Student: What is the target here?

Tutor: A Planobispora protein of peptidase inhibitor family I36, possibly just one domain of it.

Student: These are the sequences I have.

Target: MRRFLRRRFLVPLALASMTGALLSAPPAHAARSDCPGNAFCLWVDANYPGRPWSIGGDWDYGTCWNLPPSINNKASSTYNRRARGITLYDGANCTTMIGEIGPQRFYPTLSINDKITSIRFESW

Starting minibinder, 73 residues: MSEEELRKFYKDFPEAFEEFAKEKGKEDEVEIYPYKGENPDDPQGAMYKIKSDELAKEMSKFYEEFKKKNIEQ

In silico complex, binder last:
Amino acid sequence: MRRFLRRRFLVPLALASMTGALLSAPPAHAARSDCPGNAFCLWVDANYPGRPWSIGGDWDYGTCWNLPPSINNKASSTYNRRARGITLYDGANCTTMIGEIGPQRFYPTLSINDKITSIRFESW
Amino acid sequence: MSEEELRKFYKDFPEAFEEFAKEKGKEDEVEIYPYKGENPDDPQGAMYKIKSDELAKEMSKFYEEFKKKNIEQ
């Protein structure tokens, strides 16, 4: 690293420290850890940036839940910290299935971006 | 359900869904994106891009039937 080498101080891109930060890039689960335990979480951008939209607590299994405007059709990453599965739908009232995610699983990017409109809590 | 049973369910359904679409001659209307986790050969669910509303409704019904057969509910 050397950041001063332009005449010499520039090469030690001490951004080696940025390079070092790059080498010690934060674990993905650290960003995911903003999802509360036993909650299902959605982020607007990929790779879990910032605080997620989350929903936890007791739900009637099999019940369809329409996402609020703040996250409806906007999610780009997910984390299911619940003990049971979540089914993902495009369209309100769980009309068009577009995916499922098992317990403790996560999508750091979504192949069907900005489509999740409703979800169902599964009994397994 | 044990973790092993859950893993099997989430592995089997994308395969069953793909076969269902193929039997209808509609495999080109479906793209399947398996969850890879730490082991790319051990998917734990998937995302689906389905190009026709008709097939999407059929697959949603197929999923409900698949759940009943495999979860005992």
């Amino acid at each position: 690293m050397r950041r001063f080498l332009r005449r010499r101080f520039l090469v030690p891109l001490a951004l080696a420290s940025m390079t070092g930060a790059l080498l010690s890039a934060p674990p993905a689960h650290a960003a995911r850890s903003d999802c509360p335990g036993n909650a299902f979480c959605l982020w607007v951008d990929a790779n879990y940036p910032g605080r997620p939209w989350s929903i936890g607590g007791d739900w009637d299994y099999g019940t369809c839940w329409n996402l609020p405007p703040s996250i409806n059709n906007k999610a780009s990453s997910t984390y299911n910290r619940r003990a049971r599965g979540i089914t993902l739908y495009d369209g309100a009232n769980c009309t068009t299935m577009i995916g499922e995610i098992g317990p403790q699983r996560f999508y750091p990017t979504l192949s069907i971006n900005d489509k999740i409109t409703s979800i169902r809590f599964e009994s397994w | 359900m044990s973790e092993e049973e859950l893993r099997k369910f989430y592995k089997d359904f994308p395969e069953a869904f793909e076969e269902f679409a193929k039997e209808k001659g509609k495999e080109d209307e479906v793209e399947i994106y398996p969850y890879k986790g730490e082991n790319p050969d051990d998917p734990q669910g998937a995302m689906y891009k389905i190009k026709s509303d008709e097939l999407a409704k059929e697959m949603s019904k197929f999923y409900e039937e698949f759940k009943k057969k495999n979860i005992e509910q």

Where is the site?

Tutor: It centres on the target's strand from T96 to I101, which pairs with the binder's second strand. Nearby lie target R105, Y107, I112, E122 and the terminal W124. All the structures and effects we discuss are computed, not measured, and real binding may differ.

Student: The starting design is our baseline. What do the binder replacements A46→Q and A56→L do?

Tutor: They are expected to hurt. In the baseline, A46 on the second strand makes backbone hydrogen bonds to target E100 and Y107, while A56 on the second helix only grazes target T96. The variant has no reliable placement. Glutamine might crowd the strand pairing, but either replacement could be responsible.

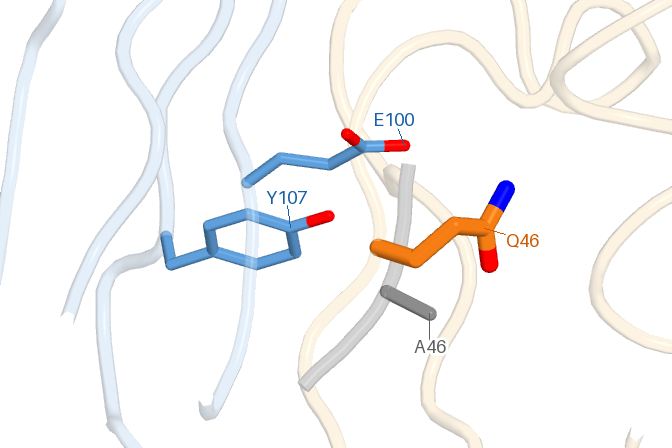
A46→Q near target E100 and Y107, with the old side chain gray, the new one orange and target residues blue. Dashes in these pictures mark polar contacts in a single prediction; the text goes by what most predictions agree on, which may be fewer bonds.

Student: What about I71→L?

Tutor: Computed binding is about the same. Either side chain at this second-helix position rests against target W124, so the contact seems to accept both hydrophobic shapes. The baseline keeps I71.

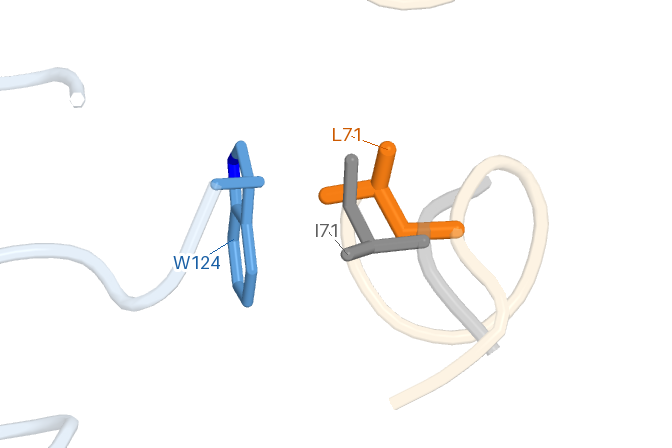
I71→L beside target W124.

Student: And L6→M with Y63→S?

Tutor: That pair is inferior by the score. L6, on the first helix, normally lies against target W124. Y63, on the second, hydrogen-bonds to target T87 and packs against T87 and M97. Serine is probably too short to do that, but the variant's position is uncertain and methionine may contribute too.

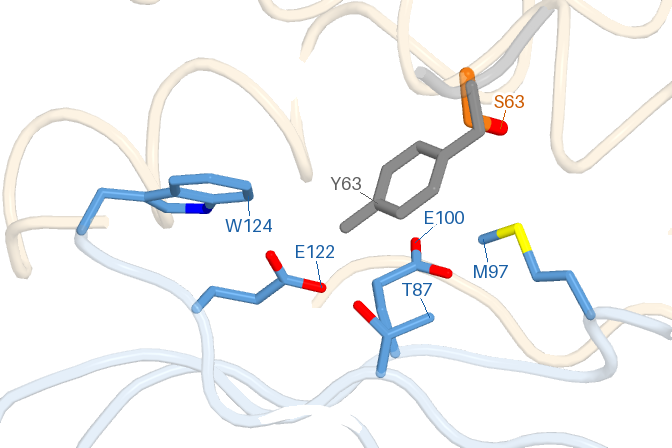
Y63→S, laid onto the baseline's pose, with target T87, M97, E100, E122 and W124.

Student: How do G45→S and Y48→F fare?

Tutor: Computed binding goes down, with no dependable pose. Loop residue G45 only brushes target E100 and Y107. Strand residue Y48 pairs its backbone with target I98, lies across I98 to E100, and hydrogen-bonds to E100. Phenylalanine lacks the hydroxyl and serine restricts the loop, either of which might matter.

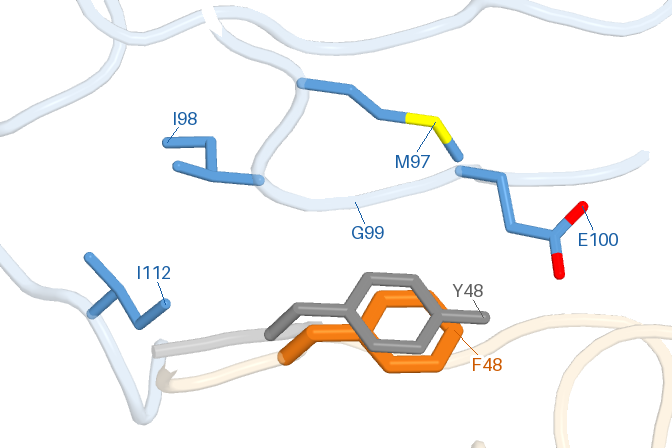
Y48→F with target M97, I98, G99, E100 and I112.

Student: What happens with A56→K?

Tutor: It is expected to help greatly. Where alanine hardly reaches target T96, lysine packs against it. Its long carbon chain plausibly spans the gap while the charged tip stays in water, though this contact may not explain so large a gain. K56 enters the baseline.

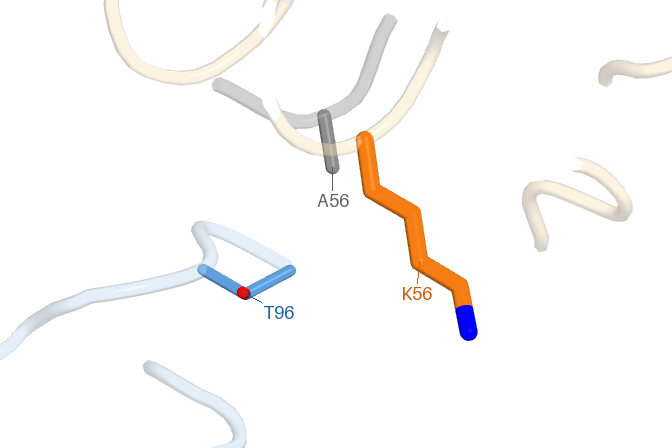
A56→K beside target T96.

Student: On that baseline, what about Q44→G with M59→H?

Tutor: Computed binding falls sharply. Loop residue Q44 has a backbone hydrogen bond with target G102 and leans on R105, while M59 on the second helix meets target M97. The variant cannot be placed with confidence. A rigid, polar histidine may suit M97 poorly, but this round does not separate the replacements.

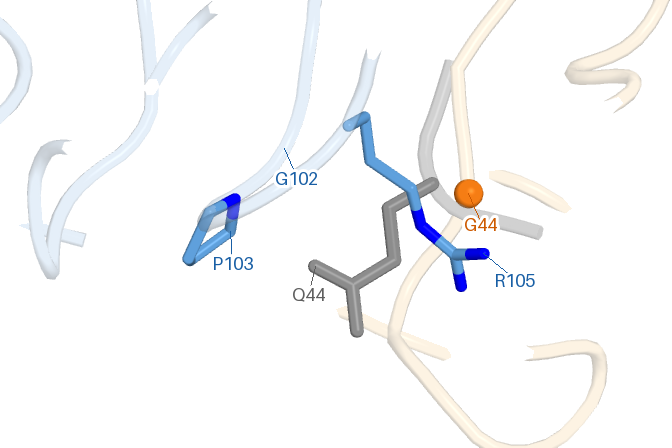
Q44→G with target G102, P103 and R105.

Student: And K67→N?

Tutor: It is far inferior by the score, and its pose is unreliable. From the second helix, K67 forms a salt bridge with target E122 and lies against W124. Asparagine is short and neutral, so it probably lacks both the reach and the charge for this spot.

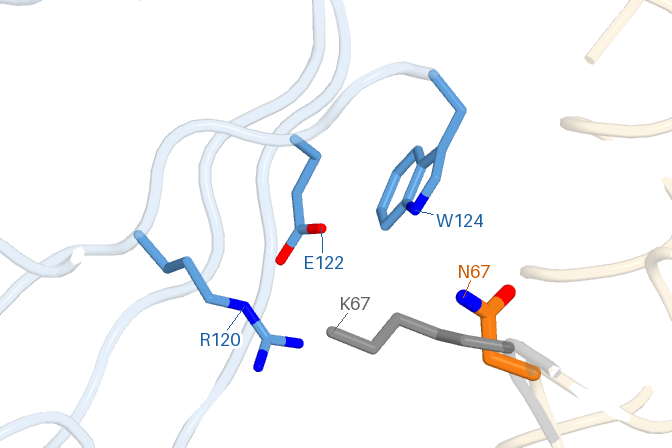
K67→N with target R120, E122 and W124.

Student: Suppose Q44→G comes with K49→F?

Tutor: That is expected to hurt. G44 keeps the backbone bond with target G102 but gives up the packing against R105. On the second strand, F49 touches target I112 just as lysine does, so the ring finds no new partner. Which replacement causes the decline is unclear.

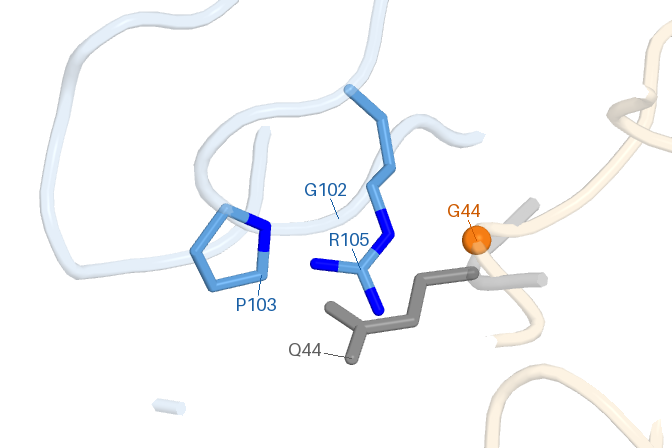
Q44→G alongside target G102, P103 and R105.

Student: What about Y35→D with K49→F?

Tutor: Computed binding goes down. In its loop, D35 keeps tyrosine's contact with target Y107 and adds a salt bridge to R105, but binder D42 loses its own bridge to that arginine. The charge pairing therefore seems merely to change hands. F49 again meets target I112. It appears in both this round and the previous one, but never alone.

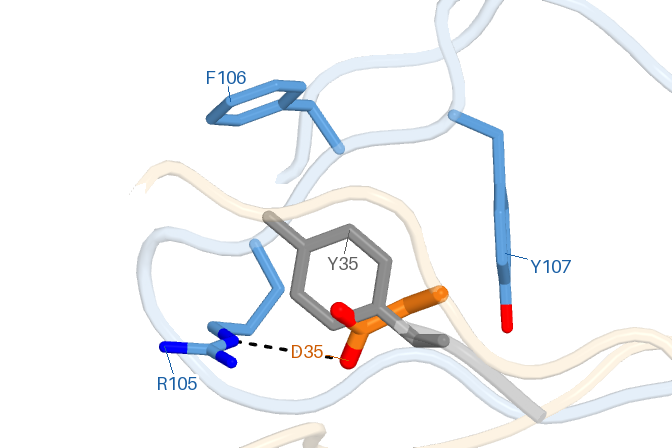
Y35→D with target R105, F106 and Y107.

Student: How does P14→A with Y63→F turn out?

Tutor: It is expected to hurt badly. P14, in the first helix, skims target E100, and alanine makes no lasting contact. F63 still packs against target T87 and M97 and also reaches W124, but has no hydroxyl to bond with T87. Binder A46 also loses a backbone bond to E100. The missing hydroxyl is a plausible cause, as is a helix reshaped by removing proline.

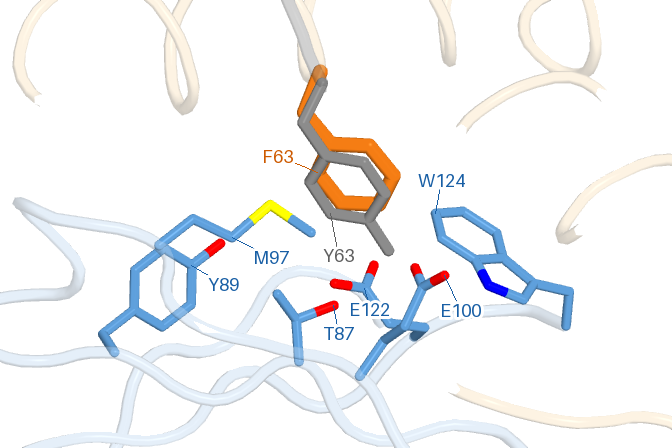
Y63→F with target T87, Y89, M97, E100, E122 and W124.

Student: And F9→L with Y48→R?

Tutor: Computed binding drops steeply, and no trustworthy pose emerges. F9, on the first helix, normally packs against target W124, and leucine offers less surface. Arginine could in principle pair with target E100, but may not reproduce the way Y48's ring lies over the strand. Either loss could matter.

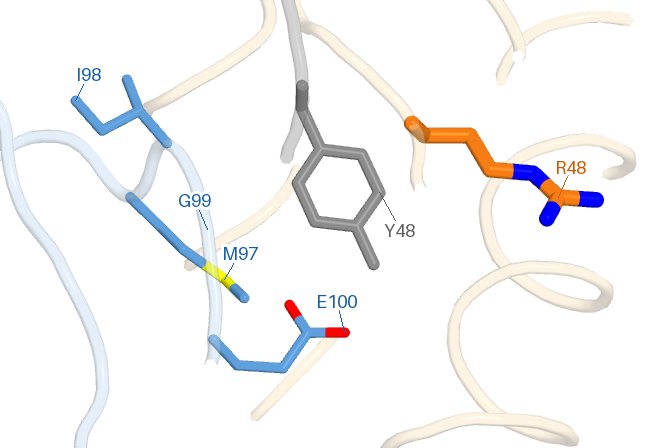
Y48→R, laid onto the baseline's pose, with target M97, I98, G99 and E100.

Student: What do E64→L and I71→Q do?

Tutor: Together they are much inferior by the score. On the second helix, E64 just reaches target Y89, while L64 has no consistent partner. Q71 still touches target W124, and binder Y63 gains contact with E122. However, binder Y10 loses its packing and hydrogen bond with W124, and binder F13 leaves target M97. This suggests the first helix shifts, though we cannot say which replacement moves it.

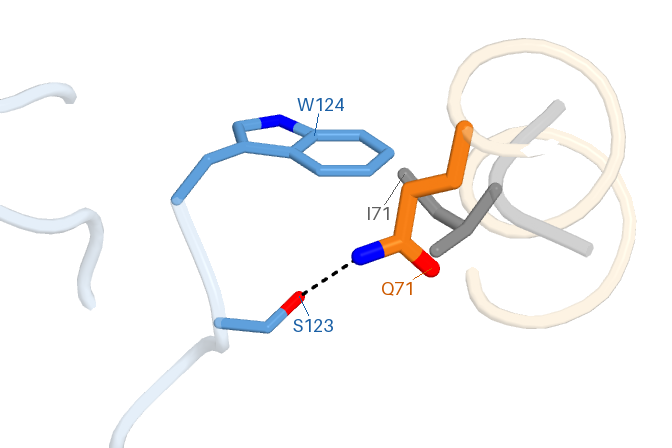
I71→Q with target S123 and W124.

Student: What about Y10→F with Q44→G?

Tutor: Computed binding goes up substantially. On the first helix, F10 keeps tyrosine's packing against target E100, G102 and W124, but loses the P103 contact and the hydrogen bond to W124. G44 leaves target R105, retains its backbone bond with G102 and adds one to Y107.

Elsewhere, binder P43 gains a backbone bond to R105, binder Y35 reaches target I101, and binder Y48 reaches target M97. Binder A46 loses its bond to Y107, binder K49 leaves I112, and binder K67 leaves W124. Glycine's flexibility may let the loop settle differently, but Q44→G also appears in two pairs that score lower, so the credit belongs to this combination. Both replacements join the baseline.

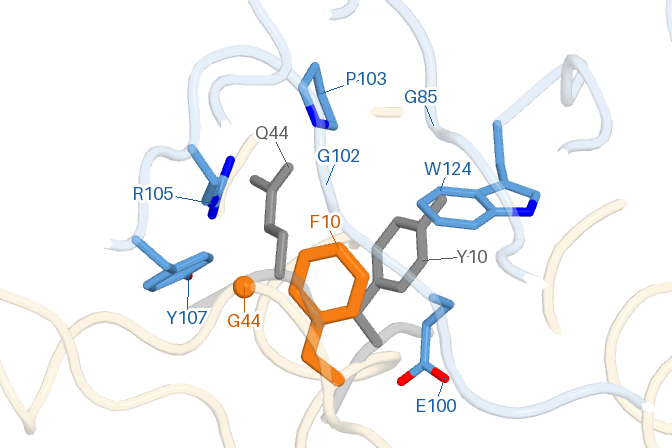
Y10→F and Q44→G with target G85, E100, G102, P103, R105, Y107 and W124.

Student: From there, what does Y48→L do?

Tutor: It is expected to hurt severely, leaving the binder's placement in doubt. Y48 now covers target M97, G99 and E100, hydrogen-bonds to E100 and pairs with the I98 backbone. Leucine has neither ring nor hydroxyl. The variants with phenylalanine and arginine also score lower, albeit with other replacements, so this position seems to want both features.

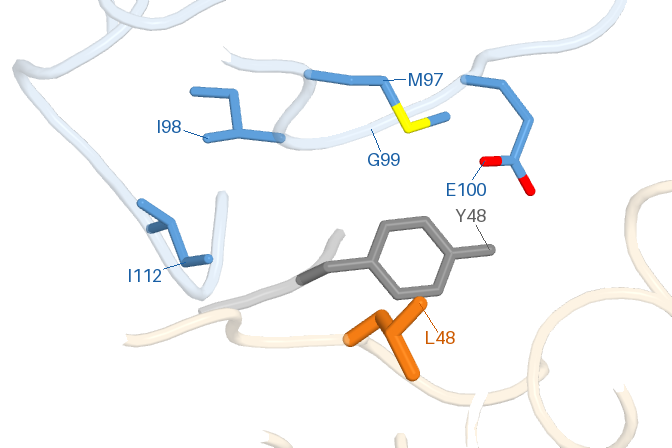
Y48→L, laid onto the baseline's pose, with target M97, I98, G99, E100 and I112.

Student: And F9→Y?

Tutor: Computed binding goes down a long way. F9 packs against target W124, whereas Y9 holds no stable contact with the target. Binder L6 also leaves W124, binder Y63 loses its hydrogen bond to W124, and binder P43 loses its bond to target R105. The added hydroxyl probably fits poorly in the greasy cluster around the tryptophan.

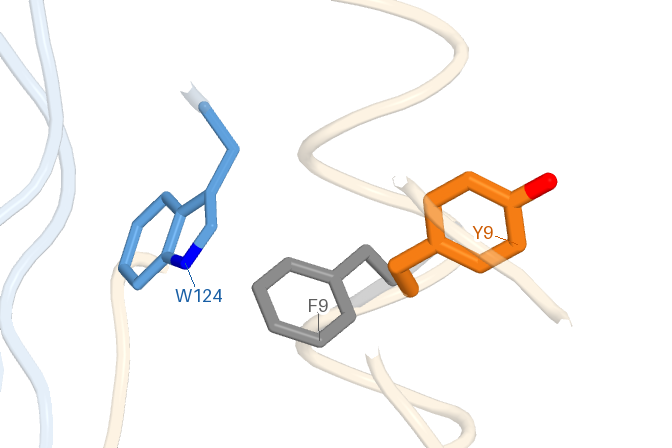
F9→Y near target W124.

Student: How about L6→F with K67→R?

Tutor: That variant is far inferior by the score. F6 keeps leucine's contacts with target P103 and W124 and adds G102 and R105, but binder M1 and F9 lose W124, and binder P43 loses its bond to R105. R67 touches W124 but lacks lysine's salt bridge to target E122, sitting instead near the like-charged target R120, which binder E64 now pairs with. Crowding and charge repulsion are both plausible causes.

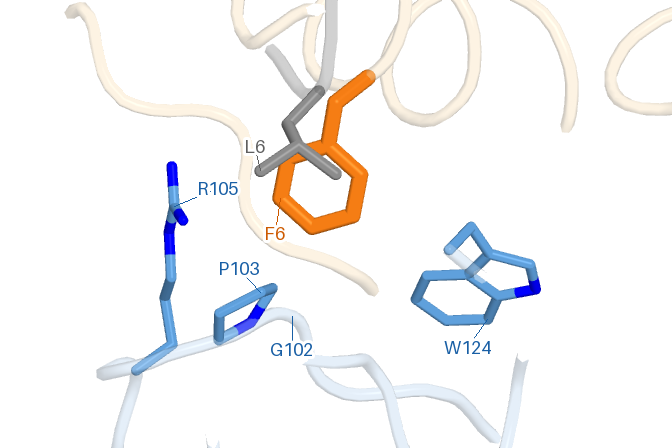
L6→F with target G102, P103, R105 and W124.

Student: Which design is best overall?

Tutor: The one carrying A56→K, Y10→F and Q44→G. It is far superior to the start by the score, and its interface is predicted with confidence.

Its sequence is: MSEEELRKFFKDFPEAFEEFAKEKGKEDEVEIYPYKGENPDDPGGAMYKIKSDELKKEMSKFYEEFKKKNIEQ

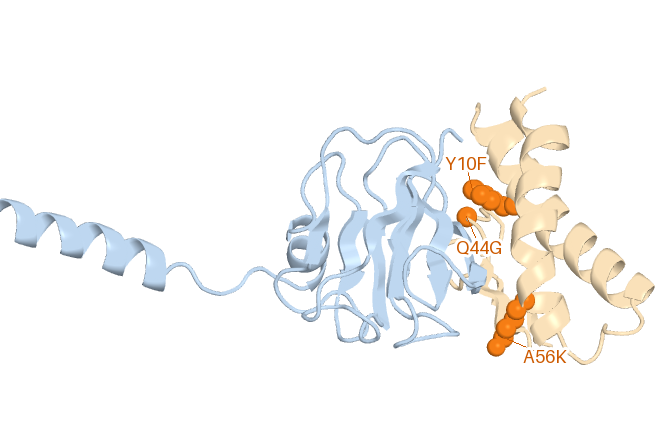
The whole final complex, with the target pale blue, the binder pale orange and side chains that differ from the start as orange spheres.

Student: So what does this target want from a binder?

Tutor: The predictions favor a strand that pairs with target I98 and E100 through binder positions 48 and 46. Tyrosine at 48 supplies a ring and a hydroxyl, while M47 meets the hydrophobic target residues I98, L110 and I112. In the preceding loop, they favor G44 together with F10 on the first helix, with D42 and E3 pairing with target R105.

Around target W124, they favor hydrophobic side chains: L6, F9, F10, and isoleucine or leucine at 71. The second helix does best with lysine at 56 to reach target T96 and at 67 to pair with E122. It also keeps M59 and Y63 against target M97, with that tyrosine bonding to T87.

The clearest things to avoid are a hydroxyl at 9, leucine at 48 and a short, neutral side chain at 67. Evidence from paired replacements is weaker, but suggests caution about enlarging 6 or 46, removing the hydroxyl at 63, or placing phenylalanine at 49.